Interviewer: The target is a YtkA-like domain-containing protein from Silvibacterium bohemicum.

Its sequence: MVNASLLLLAEALAMTACHRTRPIDDAGISIQQRITPQPPRVGPASVAIQLSDAAARPVEAVRITVEADMSHPGMSPVFAEARKEKPGDYLATLNLNMGGDWVVLTHVELPGGKKLERQMDLRGVASR

The starting minibinder: MEFLEDYPEEFQEFARDRQRRYRRVNPDVELTKENLIEMLIAYIENAADPGEKERYERFLRELQ

Modelled complex:
């Protein structure tokens, strides 16, 4: 039985750096979002939002507004203000008033006036 | 959105950013001038920051 492990490595295509195309992210603040119920359906939906920095410490926002749009333009957006549950944790309630696909945009205002946006895509919101 | 070429660059960036967001979910979306007018009206109504409200009002005037 021969141990043959000799092939030269040809994996020179470790191309990798699909760098993010966003310009400088705002100081490495992470915005994580979760919507309940899952899967989403027509009616009230809760959007939990967590803000943290690169060291995973909670980040405080001055204001967080959640905007929800149907993926077919021509409908007015729905807006909800998030309330702080504890440092770094926020909750908003949206009224998803139709089934289908939605774009959810979370707008975060930080101390000092800096503003961030984060999109969450909802596909297939059930009619009932 | 060919109609954008005659508008200030700040407005063009706004409109293209909105279309890009919709196209993540529906790649065939093409925002119209009327779509942008309706969005701007809603944004003005819901803006808490006076500077943002003024910016959106300026954009809306461009379209009217």
């Amino acid at each position: 039985m021969v141990n043959a492990s000799l092939l030269l490595l040809a994996e020179a295509l470790a191309m990798t750096a699909c760098h993010r195309t966003r310009p400088i992210d705002d100081a490495g603040i992470s915005i994580q979002q979760r919507i309940t119920p899952q899967p989403p359906r027509v009616g009230p939906a809760s959007v939990a939002i967590q803000l943290s920095d690169a060291a995973a410490r909670p980040v405080e926002a001055v204001r967080i507004t959640v905007e929800a749009d149907m993926s077919h333009p021509g409908m007015s957006p729905v807006f909800a203000e998030a309330r702080k549950e504890k440092p770094g944790d926020y909750l908003a309630t949206l009224n998803l008033n139709m089934g289908g696909d939605w774009v959810v945009l979370t707008h975060v205002e930080l101390p000092g006036g800096k503003k961030l946006e984060r999109q969450m895509d909802l596909r297939g919101v059930a009619s009932r | 959105m060919e109609f954008l070429e005659d508008y200030p660059e700040e407005f063009q960036e706004f409109a293209r950013d909105r279309q890009r967001r919709y196209r993540r979910v529906n790649p065939d979306v093409e925002l119209t001038k009327e779509n942008l007018i309706e969005m701007l009206i809603a944004y003005i109504e819901n803006a808490a920051d006076p500077g943002e409200k003024e910016r959106y009002e300026r954009f809306l005037r461009e379209l009217q």

Designer: All structures and outcomes here are computed predictions, with no experimental check.

Interviewer: The first trial changes the binder's V to Y at position 25 and E to V at position 52. What do the original residues touch?

Designer: V25, in the binder's second helix, rests on the target's S71, D101, V103 and D121, while E52, in the fourth, lies against target K115. The pair is expected to reduce affinity. No reliable binding pose emerges, so either change could be responsible.

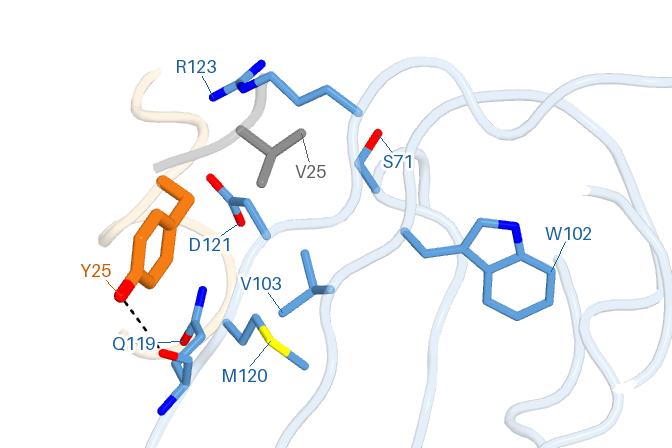
V to Y at position 25 near target S71, V103 and D121, with the old side chain gray, the new orange and target residues blue. These views use one predicted model apiece and draw its polar contacts as dashes; the description keeps to bonds found in a majority of the models.

Interviewer: What about R to S at position 24, with E to K at position 52?

Designer: R24 forms a salt bridge with the target's D121, and E52 touches its K115. Affinity is expected to stay about the same. Serine hydrogen-bonds to target Q119 and D121, perhaps replacing the bridge, and lysine still lies against K115. The starting design remains the current lead.

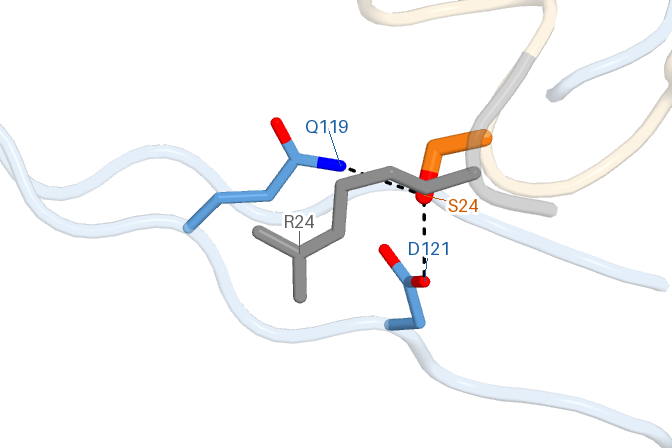
R to S at position 24, beside target Q119 and D121.

Interviewer: Suppose we change V to A at position 25 and L to I at position 31.

Designer: V25 covers the patch around target V103, and L31, in a loop, leans on target P73. This is expected to reduce affinity. The binder's placement becomes uncertain; alanine may leave the patch underfilled, though isoleucine could also contribute.

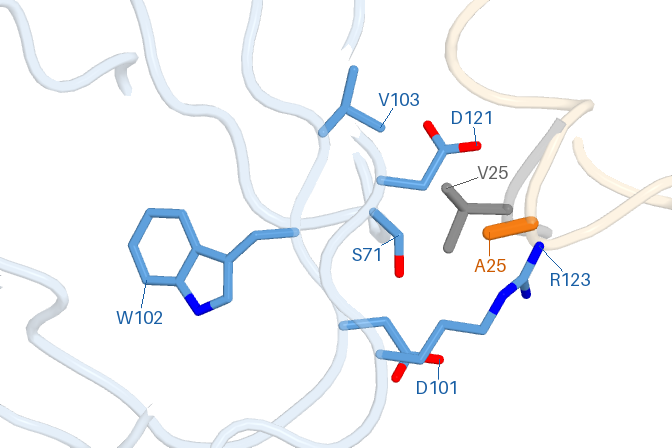
V to A at position 25, laid onto the earlier pose, near target S71, V103 and D121.

Interviewer: And A to F at position 47, with A to G at position 48?

Designer: Both sit in the loop after the third helix, where A47 has no consistent contact and A48 touches target R63. Together they are expected to enhance affinity, and this becomes the current lead. F47 settles against the target's F79 and H107, while G48 only grazes R63. Added aromatic packing is the likely gain, although glycine may help the loop accommodate it.

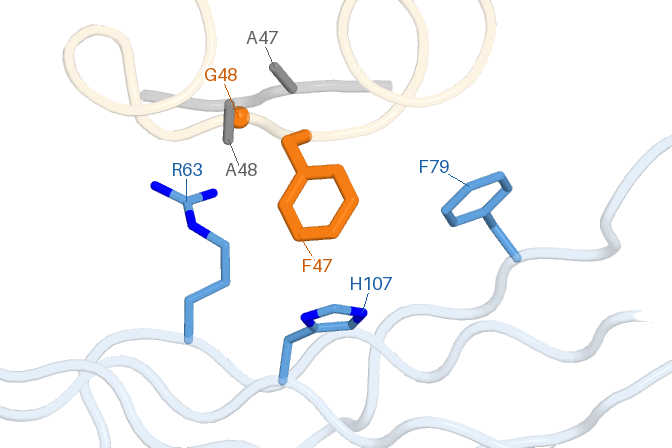
A to F at position 47 and A to G at position 48, with target R63, F79 and H107.

Interviewer: How does N to H at position 46 fare, with G to V at position 48?

Designer: N46 rests on target F79, and G48 brushes target R63. Reduced affinity is expected. H46 keeps F79 and adds a backbone hydrogen bond with R63, but V48 finds no partner, and binder R18 loses its salt bridge to target E117. A branched residue may suit this loop poorly.

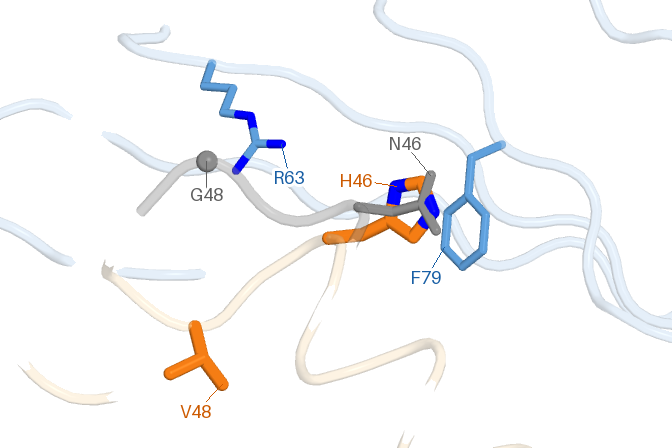
N to H at position 46 and G to V at position 48, with target R63 and F79.

Interviewer: Take V to H at position 25, plus N to E at position 46.

Designer: Valine sits on the target's V103 patch and asparagine on its F79. These changes are expected to reduce affinity. H25 hydrogen-bonds to target D121 and the W102 backbone, and E46 keeps F79, but binder R21 and R24 lose backbone hydrogen bonds with the target. The new polar contacts may not repay that disturbance.

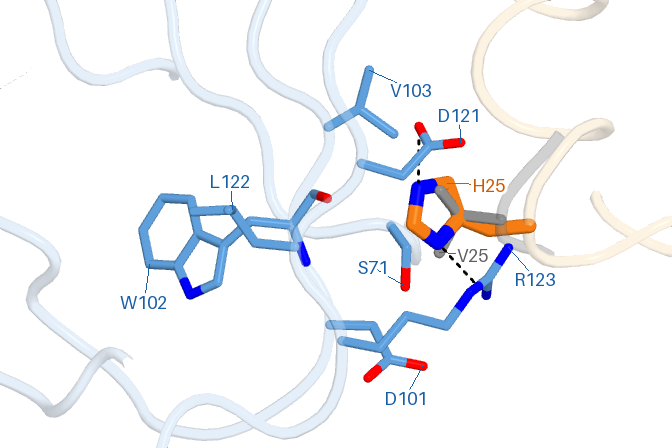
V to H at position 25, among target W102, V103, D121 and R123.

Interviewer: What happens with D to K at position 17 and L to A at position 31?

Designer: D17 sits near the like-charged target E117, and L31 covers target P73. The expectation is reduced affinity. K17 forms a salt bridge with E117, but binder R18 switches from E117 to target E67 and D69, and A31 loses the proline. One bridge merely replaces another at E117, which may not offset the lost packing.

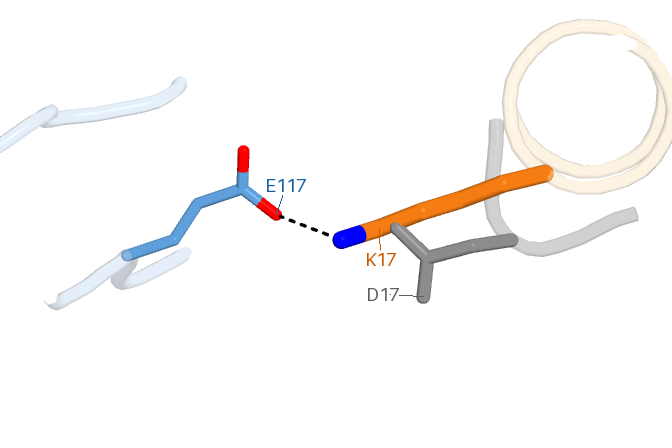
D to K at position 17, beside target E117.

Interviewer: Consider E to R at position 38 and A to L at position 42.

Designer: Both are in the third helix: E38 skims target G74, and A42 nestles against target P77 and F79. The combination is expected to reduce affinity. R38 has no lasting contact, and L42 keeps alanine's partners. The contacts don't explain this result.

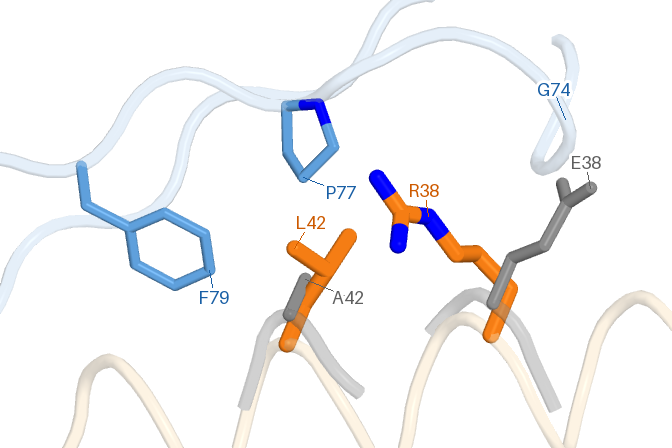
E to R at position 38 and A to L at position 42, with target G74, P77 and F79.

Interviewer: Now Y to L at position 22, R to F at position 24, V to W at position 25 and D to A at position 49.

Designer: Y22 hydrogen-bonds to target D69, R24 and D49 form salt bridges with target D121 and K115, and V25 covers target V103. This set is expected to reduce affinity sharply, and no dependable pose remains. Tryptophan may be too bulky, but the polar partners are removed simultaneously, so the cause is unclear.

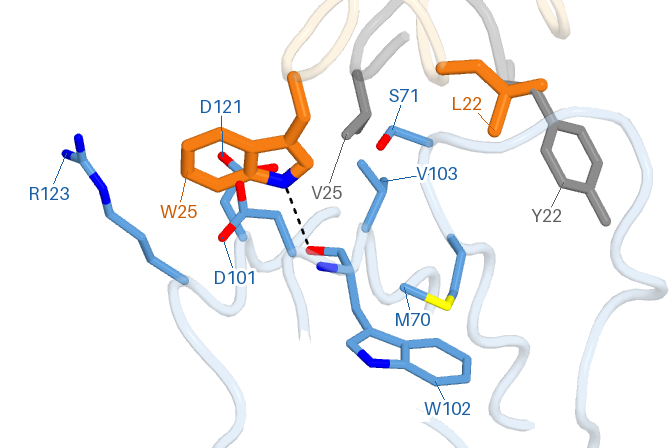
V to W at position 25 and Y to L at position 22, near target M70, S71 and V103.

Interviewer: What of L to A at position 31, with E to I at position 52?

Designer: L31 rests on target P73, and E52 now has a salt bridge to target K115. Here affinity is expected to fall. Neither replacement holds a contact, and the binder shifts, with its R18 again turning toward target E67 and D69. The original contacts may help hold it in register.

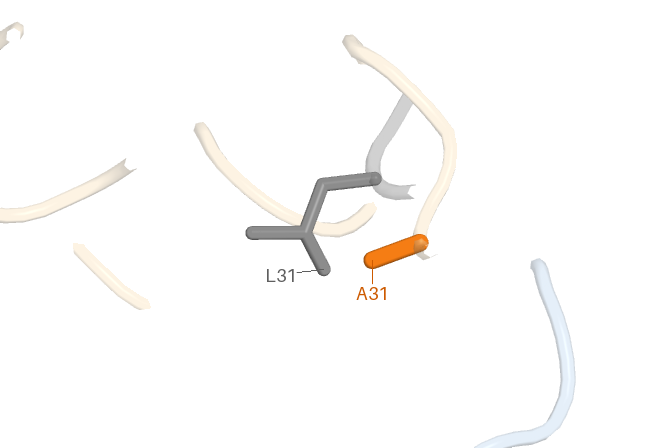
L to A at position 31, with the old binder laid onto the new pose and no target residue close enough to draw.

Interviewer: Another trial combines R to V at position 18, R to Q at position 24, L to S at position 31 and E to K at position 38.

Designer: The arginines pair with target E117 and D121, respectively; L31 touches target P73, and E38 grazes target G74. A large reduction in affinity is expected. Q24 hydrogen-bonds to target Q119 and K38 to the G74 backbone, but V18 and S31 lose contact, and binder R21 also leaves E117. Those losses probably add up.

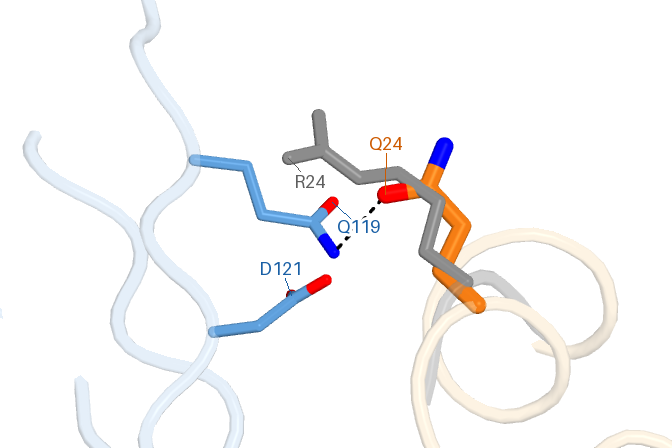
R to Q at position 24, beside target Q119 and D121.

Interviewer: How about R to I at position 21 and R to S at position 24?

Designer: R21 lies across the target's L105 and Q119 and pairs with its E117, while R24 pairs with its D121. This is expected to enhance affinity, giving us a new current lead. I21 contacts target V103, L105 and Q119, and S24 hydrogen-bonds to Q119 and D121. Isoleucine plausibly suits those greasy strand residues better than arginine, though it isn't tested alone.

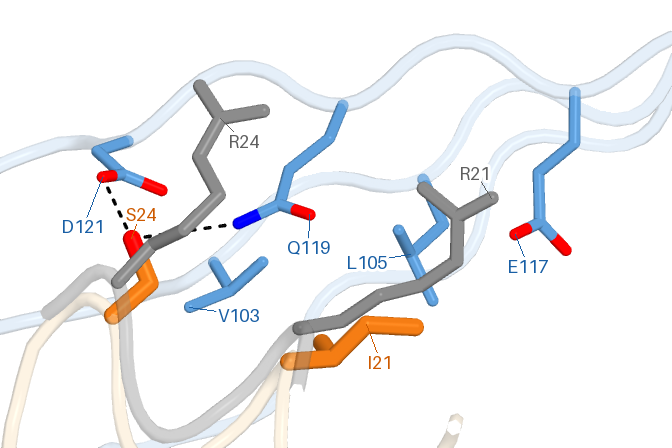
R to I at position 21 and R to S at position 24, with target V103, L105, E117, Q119 and D121.

Interviewer: Then R to V at position 20, with I to F at position 21?

Designer: R20 only just reaches target Q119, and I21 covers the target's V103 and L105. The changes are expected to reduce affinity. V20 makes no steady contact, and F21 keeps L105 and Q119 but loses V103. A flat ring may fit less well than a branched chain.

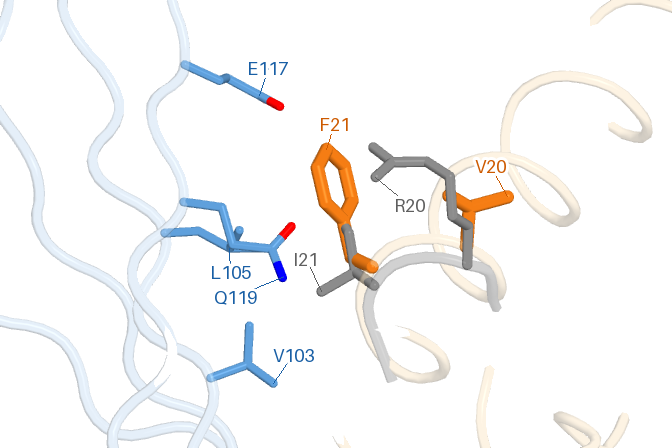
I to F at position 21 and R to V at position 20, near target V103, L105 and Q119.

Interviewer: Try D to E at position 17, R to S at position 20, V to S at position 25 and Y to I at position 43.

Designer: D17 is near target E117, R20 brushes target Q119, and V25 covers target V103. Y43, in the third helix, hydrogen-bonds to target E67 and rests on target F79. Affinity is expected to drop steeply. Binder E17 and S20 lack contacts, S25 hardly reaches its patch, and I43 loses E67 and only skims F79. Thinning the packing on both helices is the likely cost.

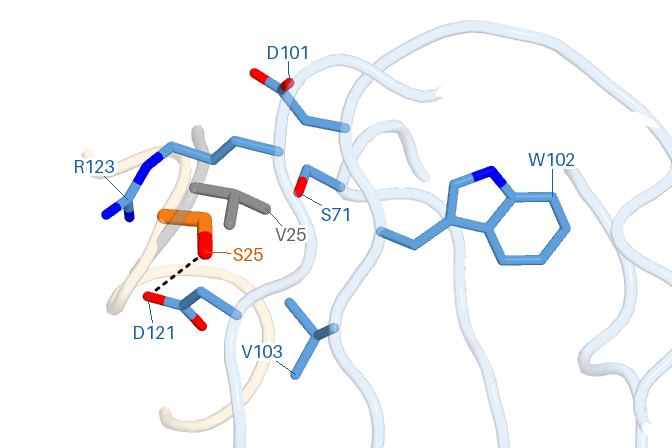
V to S at position 25, near target S71, V103 and D121.

Interviewer: What follows from Y to L at position 22, V to I at position 25, E to N at position 38 and G to D at position 48?

Designer: Y22 hydrogen-bonds to target D69, V25 sits on target V103, and E38 and G48 graze target G74 and R63. The set is expected to enhance affinity and becomes the current lead. I25 extends to target D101 and W102, and D48 forms a salt bridge with R63, while L22 makes only light contact and N38 none that lasts. Fuller packing and charge pairing probably help, but their shares can't be separated.

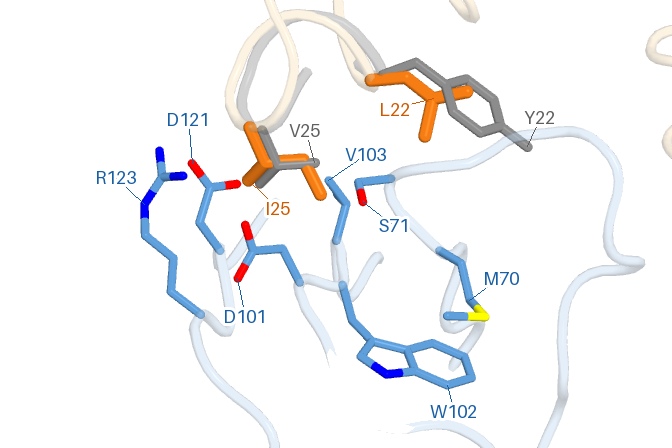
V to I at position 25 and Y to L at position 22, near target M70, D101, W102 and V103.

Interviewer: And N to Q at position 35, with E to L at position 62?

Designer: N35, in the third helix, brushes target P73 and G74; E62, in the fourth, has no regular partner. Enhanced affinity is expected, so both join the current lead. Q35 lies against P73 and hydrogen-bonds to the backbone of target S71, probably thanks to its longer reach. L62 stays out of contact, though an indirect contribution is possible.

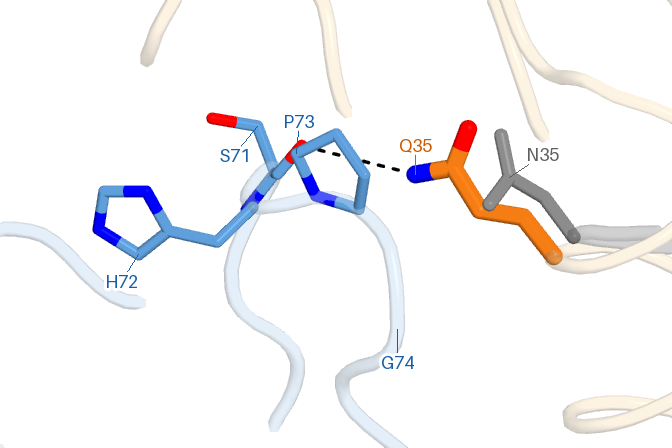
N to Q at position 35, beside target S71, H72, P73 and G74.

Interviewer: Suppose we change N to F at position 46 and F to Y at position 47.

Designer: N46 touches target F79 and has a backbone hydrogen bond with target R63, while F47 lies on the target's T65, F79 and H107. This pair is expected to reduce affinity. F46 takes up T65, F79 and target E81, but Y47 merely grazes H107, and binder D48 loses its packing against R63. The neighboring rings may compete for one surface.

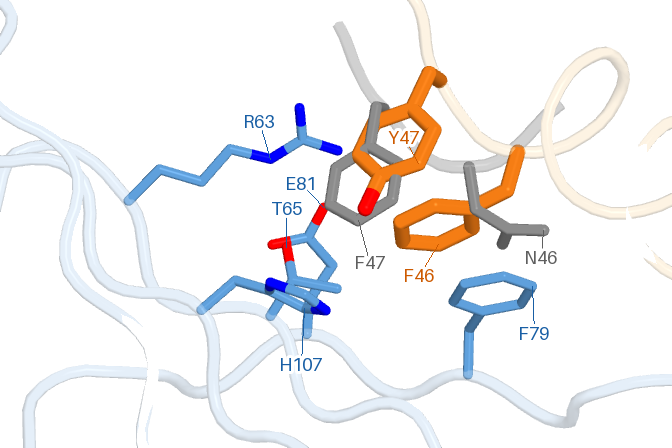
N to F at position 46 and F to Y at position 47, with target R63, T65, F79, E81 and H107.

Interviewer: What about I to F at position 21, with D to N at position 48?

Designer: I21 covers target V103 and L105, and D48 pairs with target R63. These are expected to reduce affinity. F21 spreads further, reaching target D69 and V104, but N48 trades the salt bridge for a hydrogen bond to target E81, and binder F47 slips off target T65. The missing charge may matter, and broader contact need not mean a better fit.

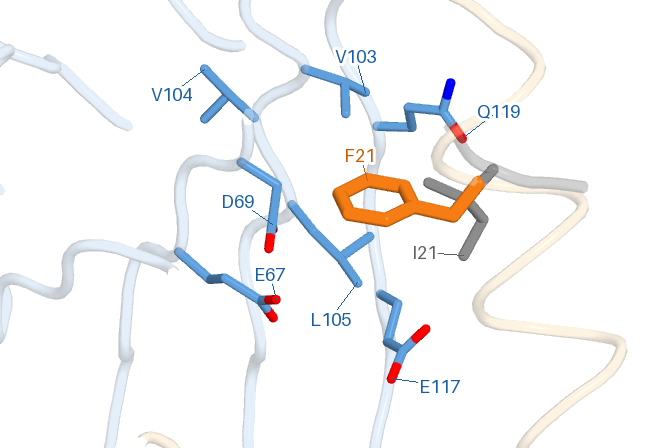
I to F at position 21, near target D69, V103, V104, L105 and Q119.

Interviewer: Which design is best overall?

Designer: The current lead, last updated at positions 35 and 62. It is expected to enhance affinity greatly over the start, and its predicted interface is confident.

Its sequence: MEFLEDYPEEFQEFARDRQRILRSINPDVELTKEQLINMLIAYIENFDDPGEKERYERFLRLLQ

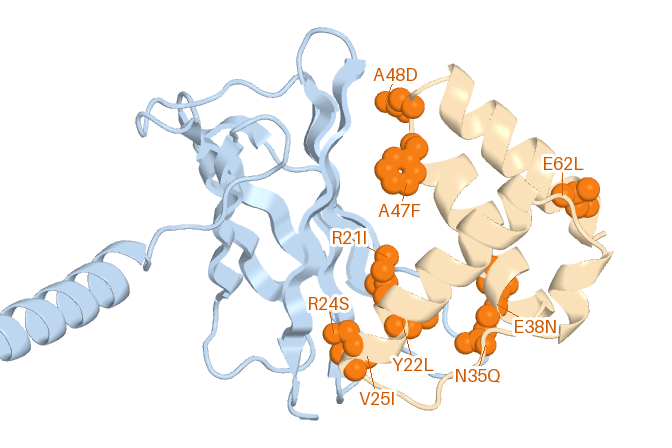
The final complex, with the target pale blue, the binder pale orange and side chains that differ from the start as orange spheres.

Interviewer: So what does this target want from a binder?

Designer: The predictions favor medium, branched hydrophobic side chains over the target's V103 and L105, supplied by binder I21 and I25. They also favor aromatic binder residues around target F79: Y43, which hydrogen-bonds to target E67, and F47, which reaches target T65 and H107.

Polar contacts complete the interface. Binder S24 bonds to target Q119 and D121, and binder Q35 to the target's S71 backbone. Binder R18, D48 and D49 supply opposite charges for target E117, R63 and K115, respectively.

Because changes come in groups, individual preferences are inferences. Still, the predictions argue against rings at binder position 21, rings or very small residues at 25, replacing L31 or N46, and enlarging A42. They favor snug packing, with added contacts that leave their neighbors undisturbed.